Researcher: How does the starting nanobody sit on its target, a tRNA-uridine aminocarboxypropyltransferase from Alteromonas?

Target: MLKTSSRAYCSACHYPTATCVCSAVTQVHTSILVSILQDPSEQKHAKNTARLVPLIMPTTLIEVGIVADDFPSIRERISHGSNSVVLYPSAEAISLSPTNSQQQSIDHLIVLDGSWRKARKLWMNNPWLHQLPAIAITPEHQTRYRIRQAPDNNSLSTIEAIAHALHDIENIDEKPFMQVLEQLQLHWQGPQSERQEN

Starting nanobody: QVKLQQSGGGLVQPGGSLRLSCAASESISSDSDLGWYRQAPGNQRELVATIFFYGSTKYADSVKGRFTISRDNAKNTVYLQMNNLEPGDTAVYYCNLVEFLSIFGGEKYWGQGTQVTVSS

Modelled complex:
């Protein structure tokens, strides 16, 4: 076999070899499925964290688009009789508890990935999501994450939100998600100590 | 902390009209969603109408064509115009504000509730 180049990128995680995150990956095994509707603007965004999730949970589905016809595989997952919820802070959204989660038997978490306004446009353009039960991260948990020092001052990244939601749904350990994020953030010089104390 | 003060409501005959108002104590971001919910005795609170930050509206099927939600950002107020009222509209009506902290969570604020009674 003939190799013709220096490899700039890891073939498994698709980050530069020098900032490869694979050594930080520990897979999480659960029957819960994660599906991510991703705005096209996020595909090439260097700091996007949604693409880390499949490393930890290989069944994670990411579909890029704007309207319902762009998300056929996510919609098919919903139609298979799953108990799907969407992570979106609508007025109807509830905070999960062990009783609420167990009673609902949630097995599919749907997440919108984009900037604040782009993700809200995904919500608007995809009314089929409005028929699903919604969950939200509580204001108390949101405030705890807002101590991040990043210039954009967003309180949660997509991977952090997914980790928290999975913990609320089935008490899934958040550490595998945070470890991969922390490894990536060594490249950015982000506020690692604050995240590790979560 | 935002406080929502409701006004309007009361007793009305079937076919009548009422206008509910809900004023916020602070400036409402144009990026917030506003809505009206109602709760009849023994029932869960249900959506009546929402006006989204991008201007679109959503109505419960039972009120479409009869109710109109609107907002006046200069007055920090959301309104519900209720026409052709029916006995099934009898409930306590609550206004709601969702102030987003992120796409994953936000603060919810509720008004104190306003009784609407439709009886012959």
């Amino acid at each position: 076999m003939l190799k013709t180049s220096s490899r700039a990128y890891c073939s498994a995680c698709h980050y530069p070899t020098a900032t490869c995150v694979c050594s930080a990956v520990t897979q999480v095994h659960t029957s819960i499925l994660v599906s991510i509707l991703q705005d096209p603007s996020e595909q090439k965004h260097a700091k996007n964290t949604a693409r880390l999730v499949p490393l930890i949970m290989p069944t994670t589905l990411i579909e890029v688009g704007i309207v319902a016809d762009d998300f056929p595989s996510i919609r098919e997952r919903i139609s298979h009789g799953s108990n799907s919820v969407v992570l979106y802070p609508s007025a109807e959204a509830i905070s999960l508890s062990p009783t609420n989660s167990q009673q609902q038997s949630i097995d599919h978490l749907i997440v919108l990935d984009g900037s604040w306004r782009k993700a809200r446009k995904l919500w608007m353009n995809n009314p089929w999501l409005h028929q699903l039960p919604a969950i939200a991260i509580t204001p108390e948990h949101q405030t705890r994450y807002r101590i991040r020092q990043a210039p954009d001052n967003n309180s949660l990244s997509t991977i952090e939100a997914i980790a928290h939601a999975l913990h609320d749904i089935e008490n899934i350990d958040e550490k595998p998600f945070m470890q991969v994020l922390e490894q990536l953030q060594l490249h950015w010089q982000g506020p690692q100590s604050e995240r590790q104390e979560n | 902390q935002v406080k929502l003060q409701q006004s309007g409501g009361g007793l009305v005959q079937p076919g009548g009209s009422l206008r509910l108002s809900c004023a916020a104590s602070e400036s409402i971001s144009s990026d917030s969603d506003l809505g009206w919910y109602r709760q009849a005795p023994g029932n869960q609170r249900e959506l009546v109408a929402t006006i989204f930050f991008y201007g679109s509206t959503k109505y419960a099927d039972s009120v479409k064509g009869r109710f109109t939600i609107s907002r006046d950002n200069a007055k920090n107020t959301v309104y519900l115009q209720m026409n052709n009222l029916e006995p099934g509209d009898t409930a306590v009506y609550y206004c709601n504000l969702v102030e987003f902290l992120s796409i994953f969570g936000g603060e919810k604020y509720w008004g104190q509730g306003t009784q609407v009674t439709v009886s012959s």

Modeller: Numbering each chain sequentially, the nanobody's CDR3 lies across the target's Tyr88, Pro89 and Trp116 and reaches Ile137 to Gln142. In CDR1, Asp31 and Asp33 form salt bridges with the target's Arg117 and Arg120, while framework Tyr37 hydrogen-bonds to target Glu92. All structures and binding effects here are computed estimates that experiments would have to confirm.

Researcher: What does mutating phenylalanine 100 to tryptophan in CDR3 do?

Modeller: The modelled interface deteriorates sharply. Phe100 nestles among the target's Tyr88, Pro89, Trp116 and Arg120, whereas the candidate has no reliable placement. The larger ring probably does not fit.

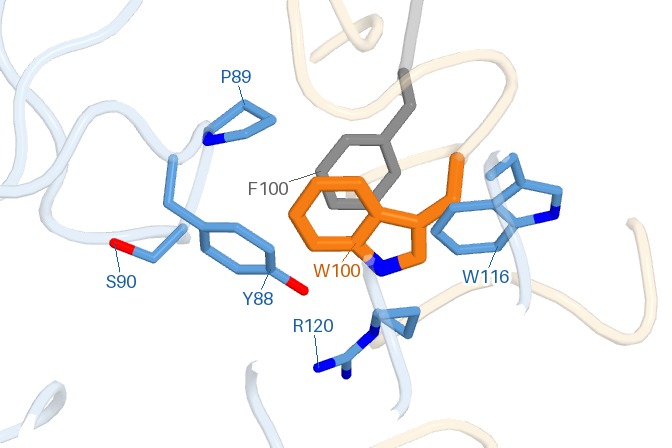
Phenylalanine 100 to tryptophan near target Tyr88, Pro89, Trp116 and Arg120, with the old side chain gray, the new orange and target residues blue. Dashes in these pictures mark polar contacts in a single prediction; the discussion ignores those that don't recur across predictions.

Researcher: And leucine 101 to aspartate with serine 102 to arginine?

Modeller: Predicted binding is much weaker. Leu101 rests against the target's Pro139 and Gln142, and Ser102 hydrogen-bonds to that glutamine. With two new charges there, no dependable pose emerges; either could be responsible.

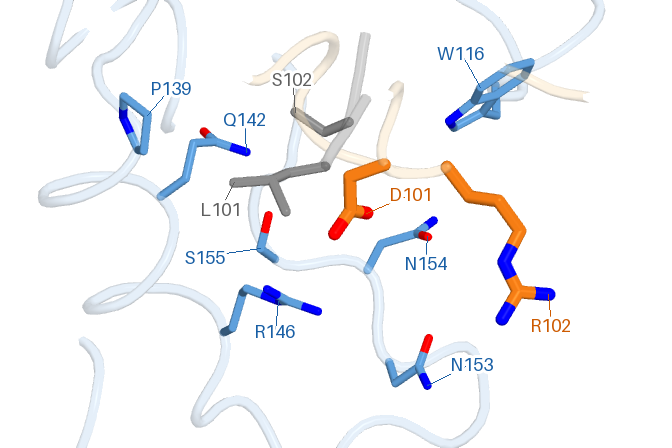
Leucine 101 to aspartate and serine 102 to arginine, overlaid on the parent's pose near target Pro139 and Gln142.

Researcher: What about isoleucine 103 to methionine?

Modeller: That is predicted to weaken binding. Both side chains touch the target's Ala119, but methionine trades Tyr88 and Arg120 for Leu112 and Trp116. Branched, less flexible isoleucine may fill this space better.

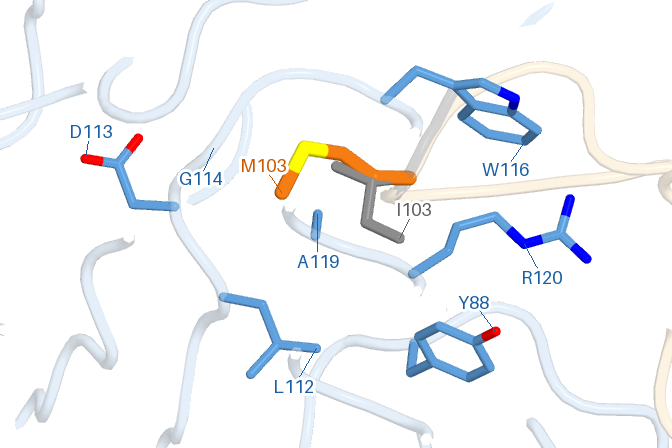
Isoleucine 103 to methionine among target Tyr88, Leu112, Trp116, Ala119 and Arg120.

Researcher: Glycine 105 to arginine?

Modeller: Predicted binding is essentially unchanged. Glycine only grazes the target. Arginine leans on target Gln142, and the nanobody's Phe104 gains target Val111, but Leu101 and Ser102 lose their hold on Gln142 and Glu107 leaves target Pro139. Gains and losses appear to cancel, so the parent stays.

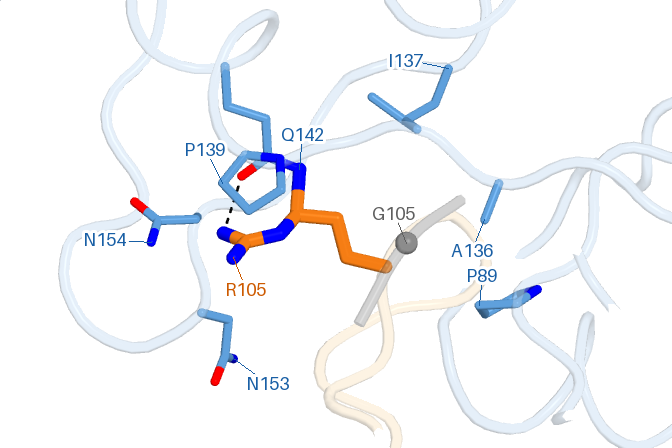
Glycine 105 to arginine beside target Ile137, Pro139 and Gln142.

Researcher: How about lysine 58 to arginine in CDR2, with glutamate 107 to arginine in CDR3?

Modeller: The modelled interface improves, and this candidate becomes the parent. Lys58 hardly reaches the target's His130, while Arg58 lies against it and forms a hydrogen bond. Position 107 touches target Pro139 with either charge. The new bond is a plausible cause, but neither mutation is seen alone.

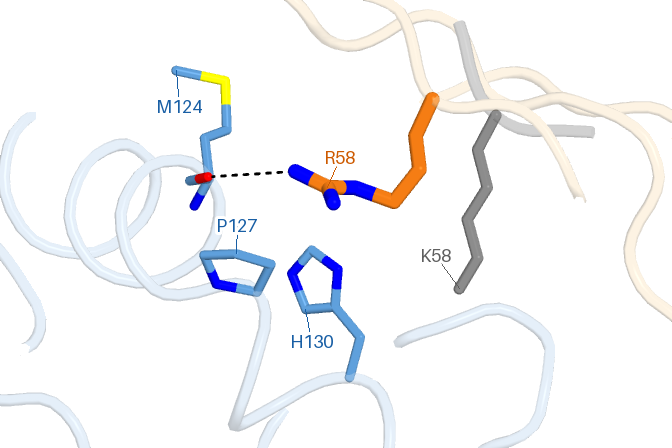
Lysine 58 to arginine near target Met124, Pro127 and His130.

Researcher: With both arginines kept, what of phenylalanine 104 to tyrosine plus lysine 108 to arginine?

Modeller: This is a far poorer predicted binder, with no trustworthy pose. In the parent, Phe104 sits in a pocket of target Leu87, Ile137, Leu156, Thr158 and Ala161, and Lys108 hydrogen-bonds to the backbone of target Ala91 and Ala93. This pair alone cannot show which change matters.

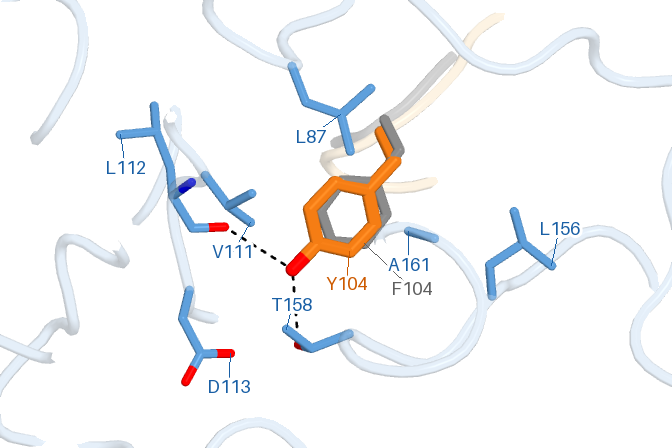
Phenylalanine 104 to tyrosine among target Leu87, Leu156, Thr158 and Ala161.

Researcher: Serine 102 to phenylalanine?

Modeller: It is predicted to diminish binding greatly. Phenylalanine cannot make serine's side-chain hydrogen bond to target Gln142, and the candidate finds no settled position. Arginine here also belonged to a much poorer candidate, suggesting limited room.

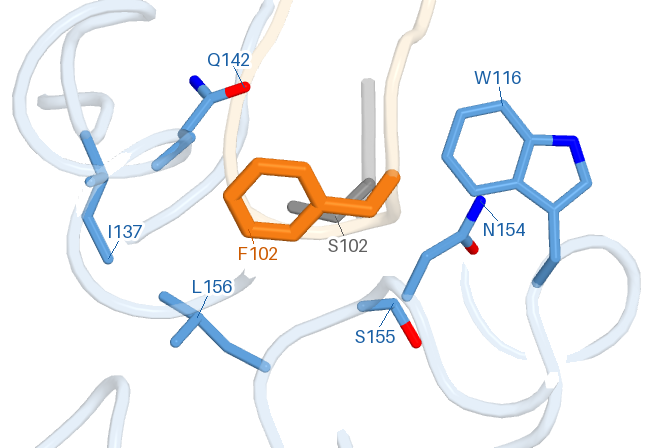
Serine 102 to phenylalanine near target Trp116, Gln142 and Asn154.

Researcher: What does phenylalanine 104 to tyrosine do by itself?

Modeller: Predicted binding holds level, so Phe104 stays. Tyrosine keeps the pocket contacts, adds target Val111, and hydrogen-bonds to Thr158 and the Leu112 backbone. Those bonds may only repay the cost of burying a hydroxyl. The earlier loss therefore points to Arg108, alone or in combination.

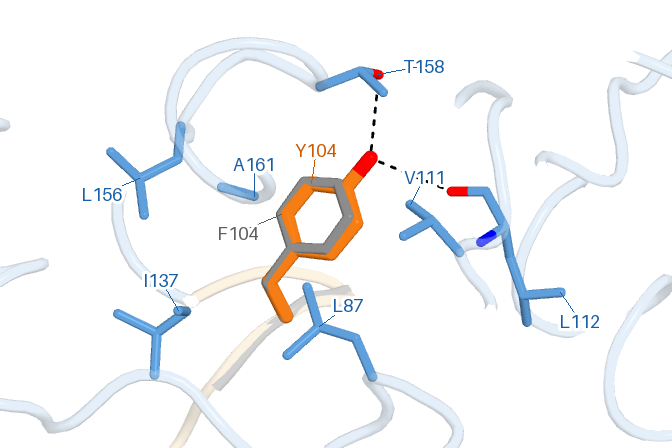
Phenylalanine 104 to tyrosine beside target Val111, Leu112 and Thr158.

Researcher: And phenylalanine 52 to asparagine in CDR2, with leucine 101 to histidine?

Modeller: The modelled interface deteriorates badly, leaving the pose uncertain. In the parent, Phe52 touches target Met124 and Leu101 touches target Pro139. Both nonpolar contacts are handed to polar side chains, and their effects cannot be separated.

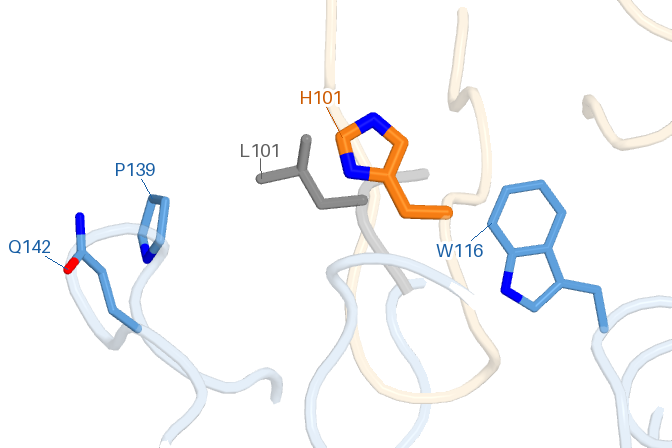
Leucine 101 to histidine near target Trp116, Pro139 and Gln142.

Researcher: Tyrosine 54 to phenylalanine in CDR2, together with phenylalanine 100 to valine?

Modeller: Predicted binding is weaker. Position 54 keeps the target's Met124 but loses Lys121. Val100 retains only target Trp116, giving up Tyr88, Pro89 and Arg120. Valine looks too small, though either mutation may contribute.

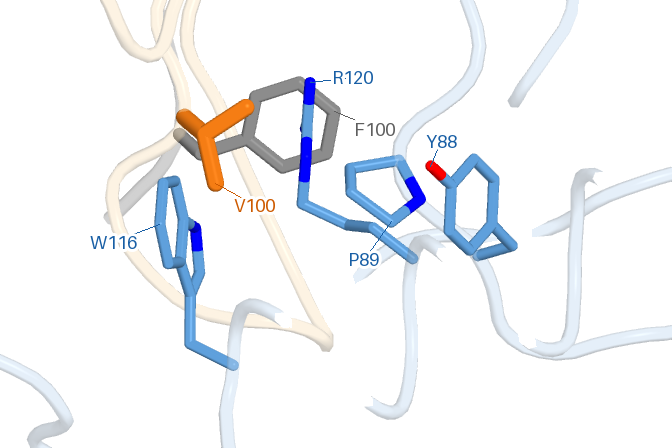
Phenylalanine 100 to valine among target Tyr88, Pro89, Trp116 and Arg120.

Researcher: What if phenylalanine 52 to leucine accompanies phenylalanine 100 to tryptophan?

Modeller: The pair is predicted to weaken binding severely. No convincing pose replaces the parent's, where Phe52 meets target Met124 and Phe100 fills its niche. Tryptophan behaved similarly alone, making it the likelier cause.

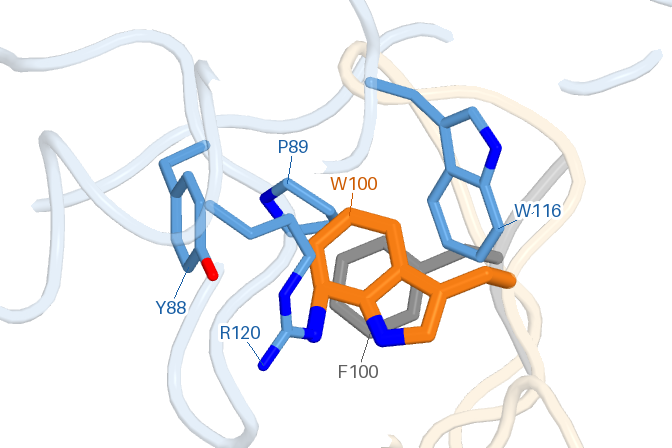
Phenylalanine 100 to tryptophan beside target Tyr88, Pro89, Trp116 and Arg120.

Researcher: Phenylalanine 53 to tyrosine, in CDR2?

Modeller: Predicted binding is about the same, and the mutation is not kept. Either ring lies against the target's Arg120, and the added hydroxyl finds no partner there.

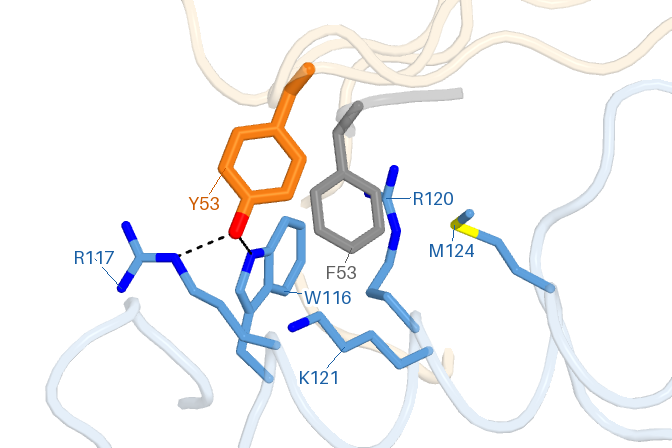
Phenylalanine 53 to tyrosine near target Arg117, Arg120 and Met124.

Researcher: How does phenylalanine 52 to leucine fare alone?

Modeller: The modelled interface is comparable, so the parent stands. Leucine leaves the target's Met124 and just brushes Arg120. Meanwhile the nanobody's Arg58 picks up Met124 and Ser102 gains a backbone hydrogen bond to target Gln142, perhaps compensating. This further implicates Trp100 in the earlier pair.

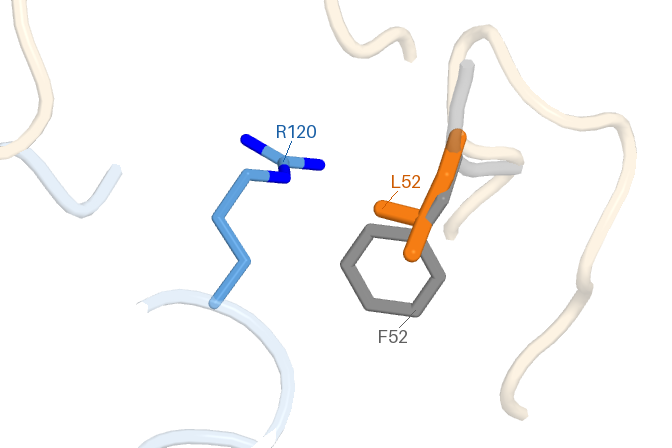
Phenylalanine 52 to leucine near target Arg120, with the parent overlaid on the new pose.

Researcher: Aspartate 33 to glutamate with phenylalanine 100 to isoleucine?

Modeller: That makes a much poorer predicted binder, which cannot be placed with confidence. The nanobody's Asp33 and Phe100 both engage target Arg120, by salt bridge and packing respectively. Lengthening the acid and removing the ring may disturb that shared site.

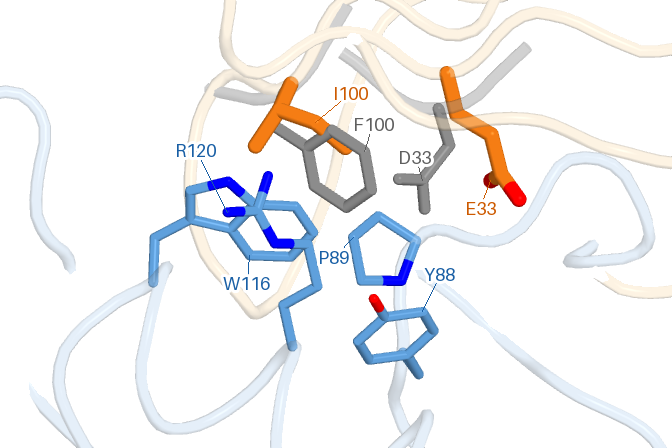
Aspartate 33 to glutamate and phenylalanine 100 to isoleucine around target Tyr88, Trp116 and Arg120.

Researcher: What about glycine 105 to phenylalanine and glycine 106 to tyrosine?

Modeller: Predicted binding is far weaker, with no clear pose. Both glycines skim the target near Pro89 and Ile137. Two rings may crowd that surface or restrict the loop's turn. Since arginine was tolerated at 105, size at that position alone is an unlikely explanation.

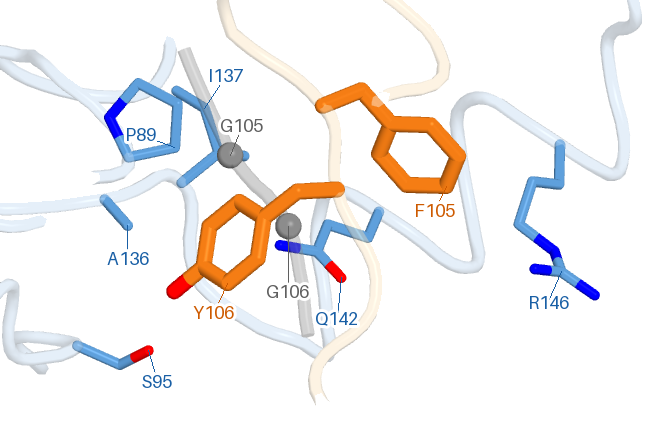
Glycine 105 to phenylalanine and glycine 106 to tyrosine near target Pro89, Ile137 and Gln142.

Researcher: Phenylalanine 100 to leucine?

Modeller: It is predicted to diminish binding. Leucine keeps the target's Pro89, Trp116 and Arg120 but misses Tyr88. Elsewhere, Arg58 loses its bond to target His130, and Arg107 and framework Trp110 lose their packing. Phenylalanine's flat ring may help seat the whole nanobody.

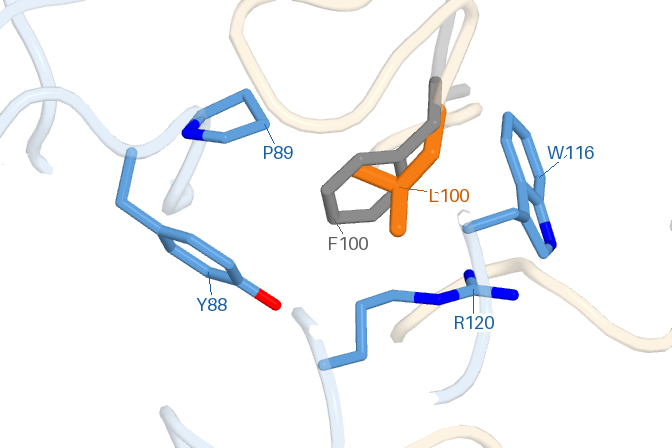
Phenylalanine 100 to leucine among target Tyr88, Pro89, Trp116 and Arg120.

Researcher: And glycine 105 to serine?

Modeller: This is predicted to strengthen binding, and it becomes the parent. Where glycine made only glancing contact, serine hydrogen-bonds to the backbone of target Ile137 and Thr138 and nestles against Ile137 and Gln142. Its short polar side chain seems well matched to that backbone. The nanobody's Tyr54 also gains a hydrogen bond to target Arg117, while Phe104 swaps packing on target Ile137 for Val111.

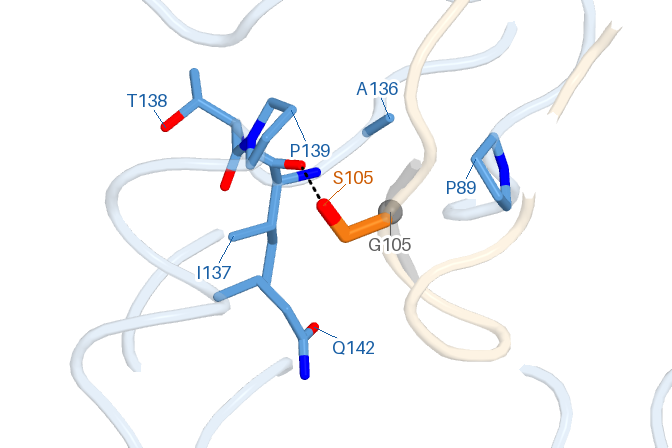
Glycine 105 to serine beside target Ile137, Thr138 and Gln142.

Researcher: From there, tyrosine 54 to phenylalanine with valine 98 to glycine in CDR3?

Modeller: The modelled interface deteriorates greatly. Without its hydroxyl, position 54 leaves the target's Arg117 and Lys121 for Trp123, Met124 and His130. Gly98 gives up valine's contact with target Ala91. Asp33 loses its salt bridge to target Arg120 and Tyr37 its bond to target Glu92, suggesting the nanobody shifts. Either mutation could drive that.

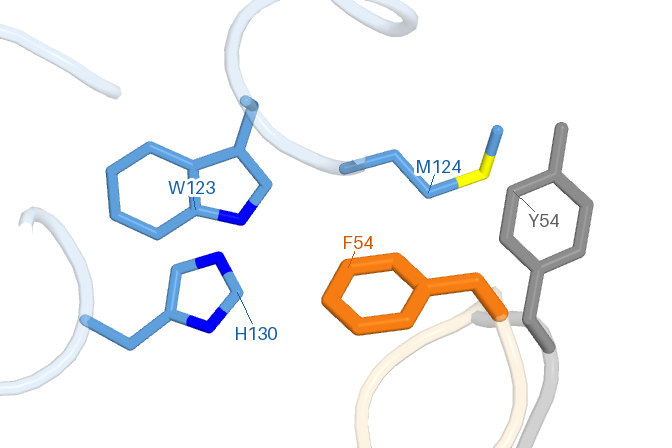
Tyrosine 54 to phenylalanine near target Trp123, Met124 and His130, with the parent overlaid on the new pose.

Researcher: Which design is best overall?

Modeller: The one carrying lysine 58 to arginine, glutamate 107 to arginine and glycine 105 to serine. It is a far better predicted binder than the start, with moderate confidence in its interface.

Final nanobody: QVKLQQSGGGLVQPGGSLRLSCAASESISSDSDLGWYRQAPGNQRELVATIFFYGSTRYADSVKGRFTISRDNAKNTVYLQMNNLEPGDTAVYYCNLVEFLSIFSGRKYWGQGTQVTVSS

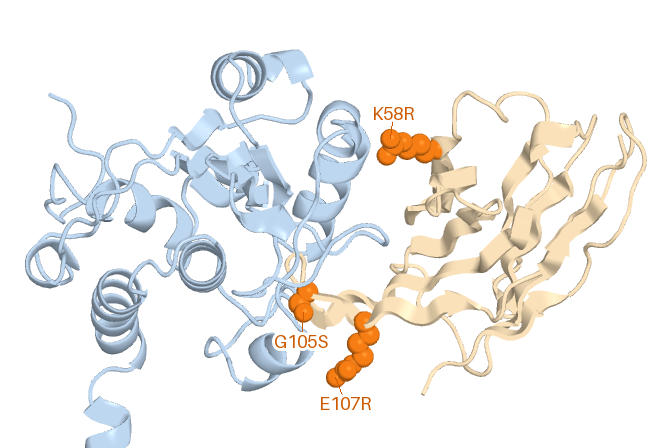
The final complex, with the target pale blue, the nanobody pale orange and side chains differing from the start as orange spheres.

Researcher: So what does this target want from a binder?

Modeller: The predictions favor a closely fitted CDR3: phenylalanine at 100 against target Tyr88 and Trp116, isoleucine at 103, and phenylalanine or tyrosine at 104 in the pocket by target Leu87 and Leu156. Serines at 102 and 105 suit the target's Gln142 and Ile137–Thr138 backbone.

Around that core, they favor retaining Asp31 and Asp33 opposite the target's arginines, Tyr37 by target Glu92, and the arginine pair at 58 and 107. Tyr54, Val98, Leu101 and Lys108 seem worth keeping, though each changed only alongside another mutation. Positions 52 and 53 tolerate conservative swaps. The predictions argue against resizing Phe100, bulk at 102, polar replacements for Leu101, and paired rings at 105 and 106.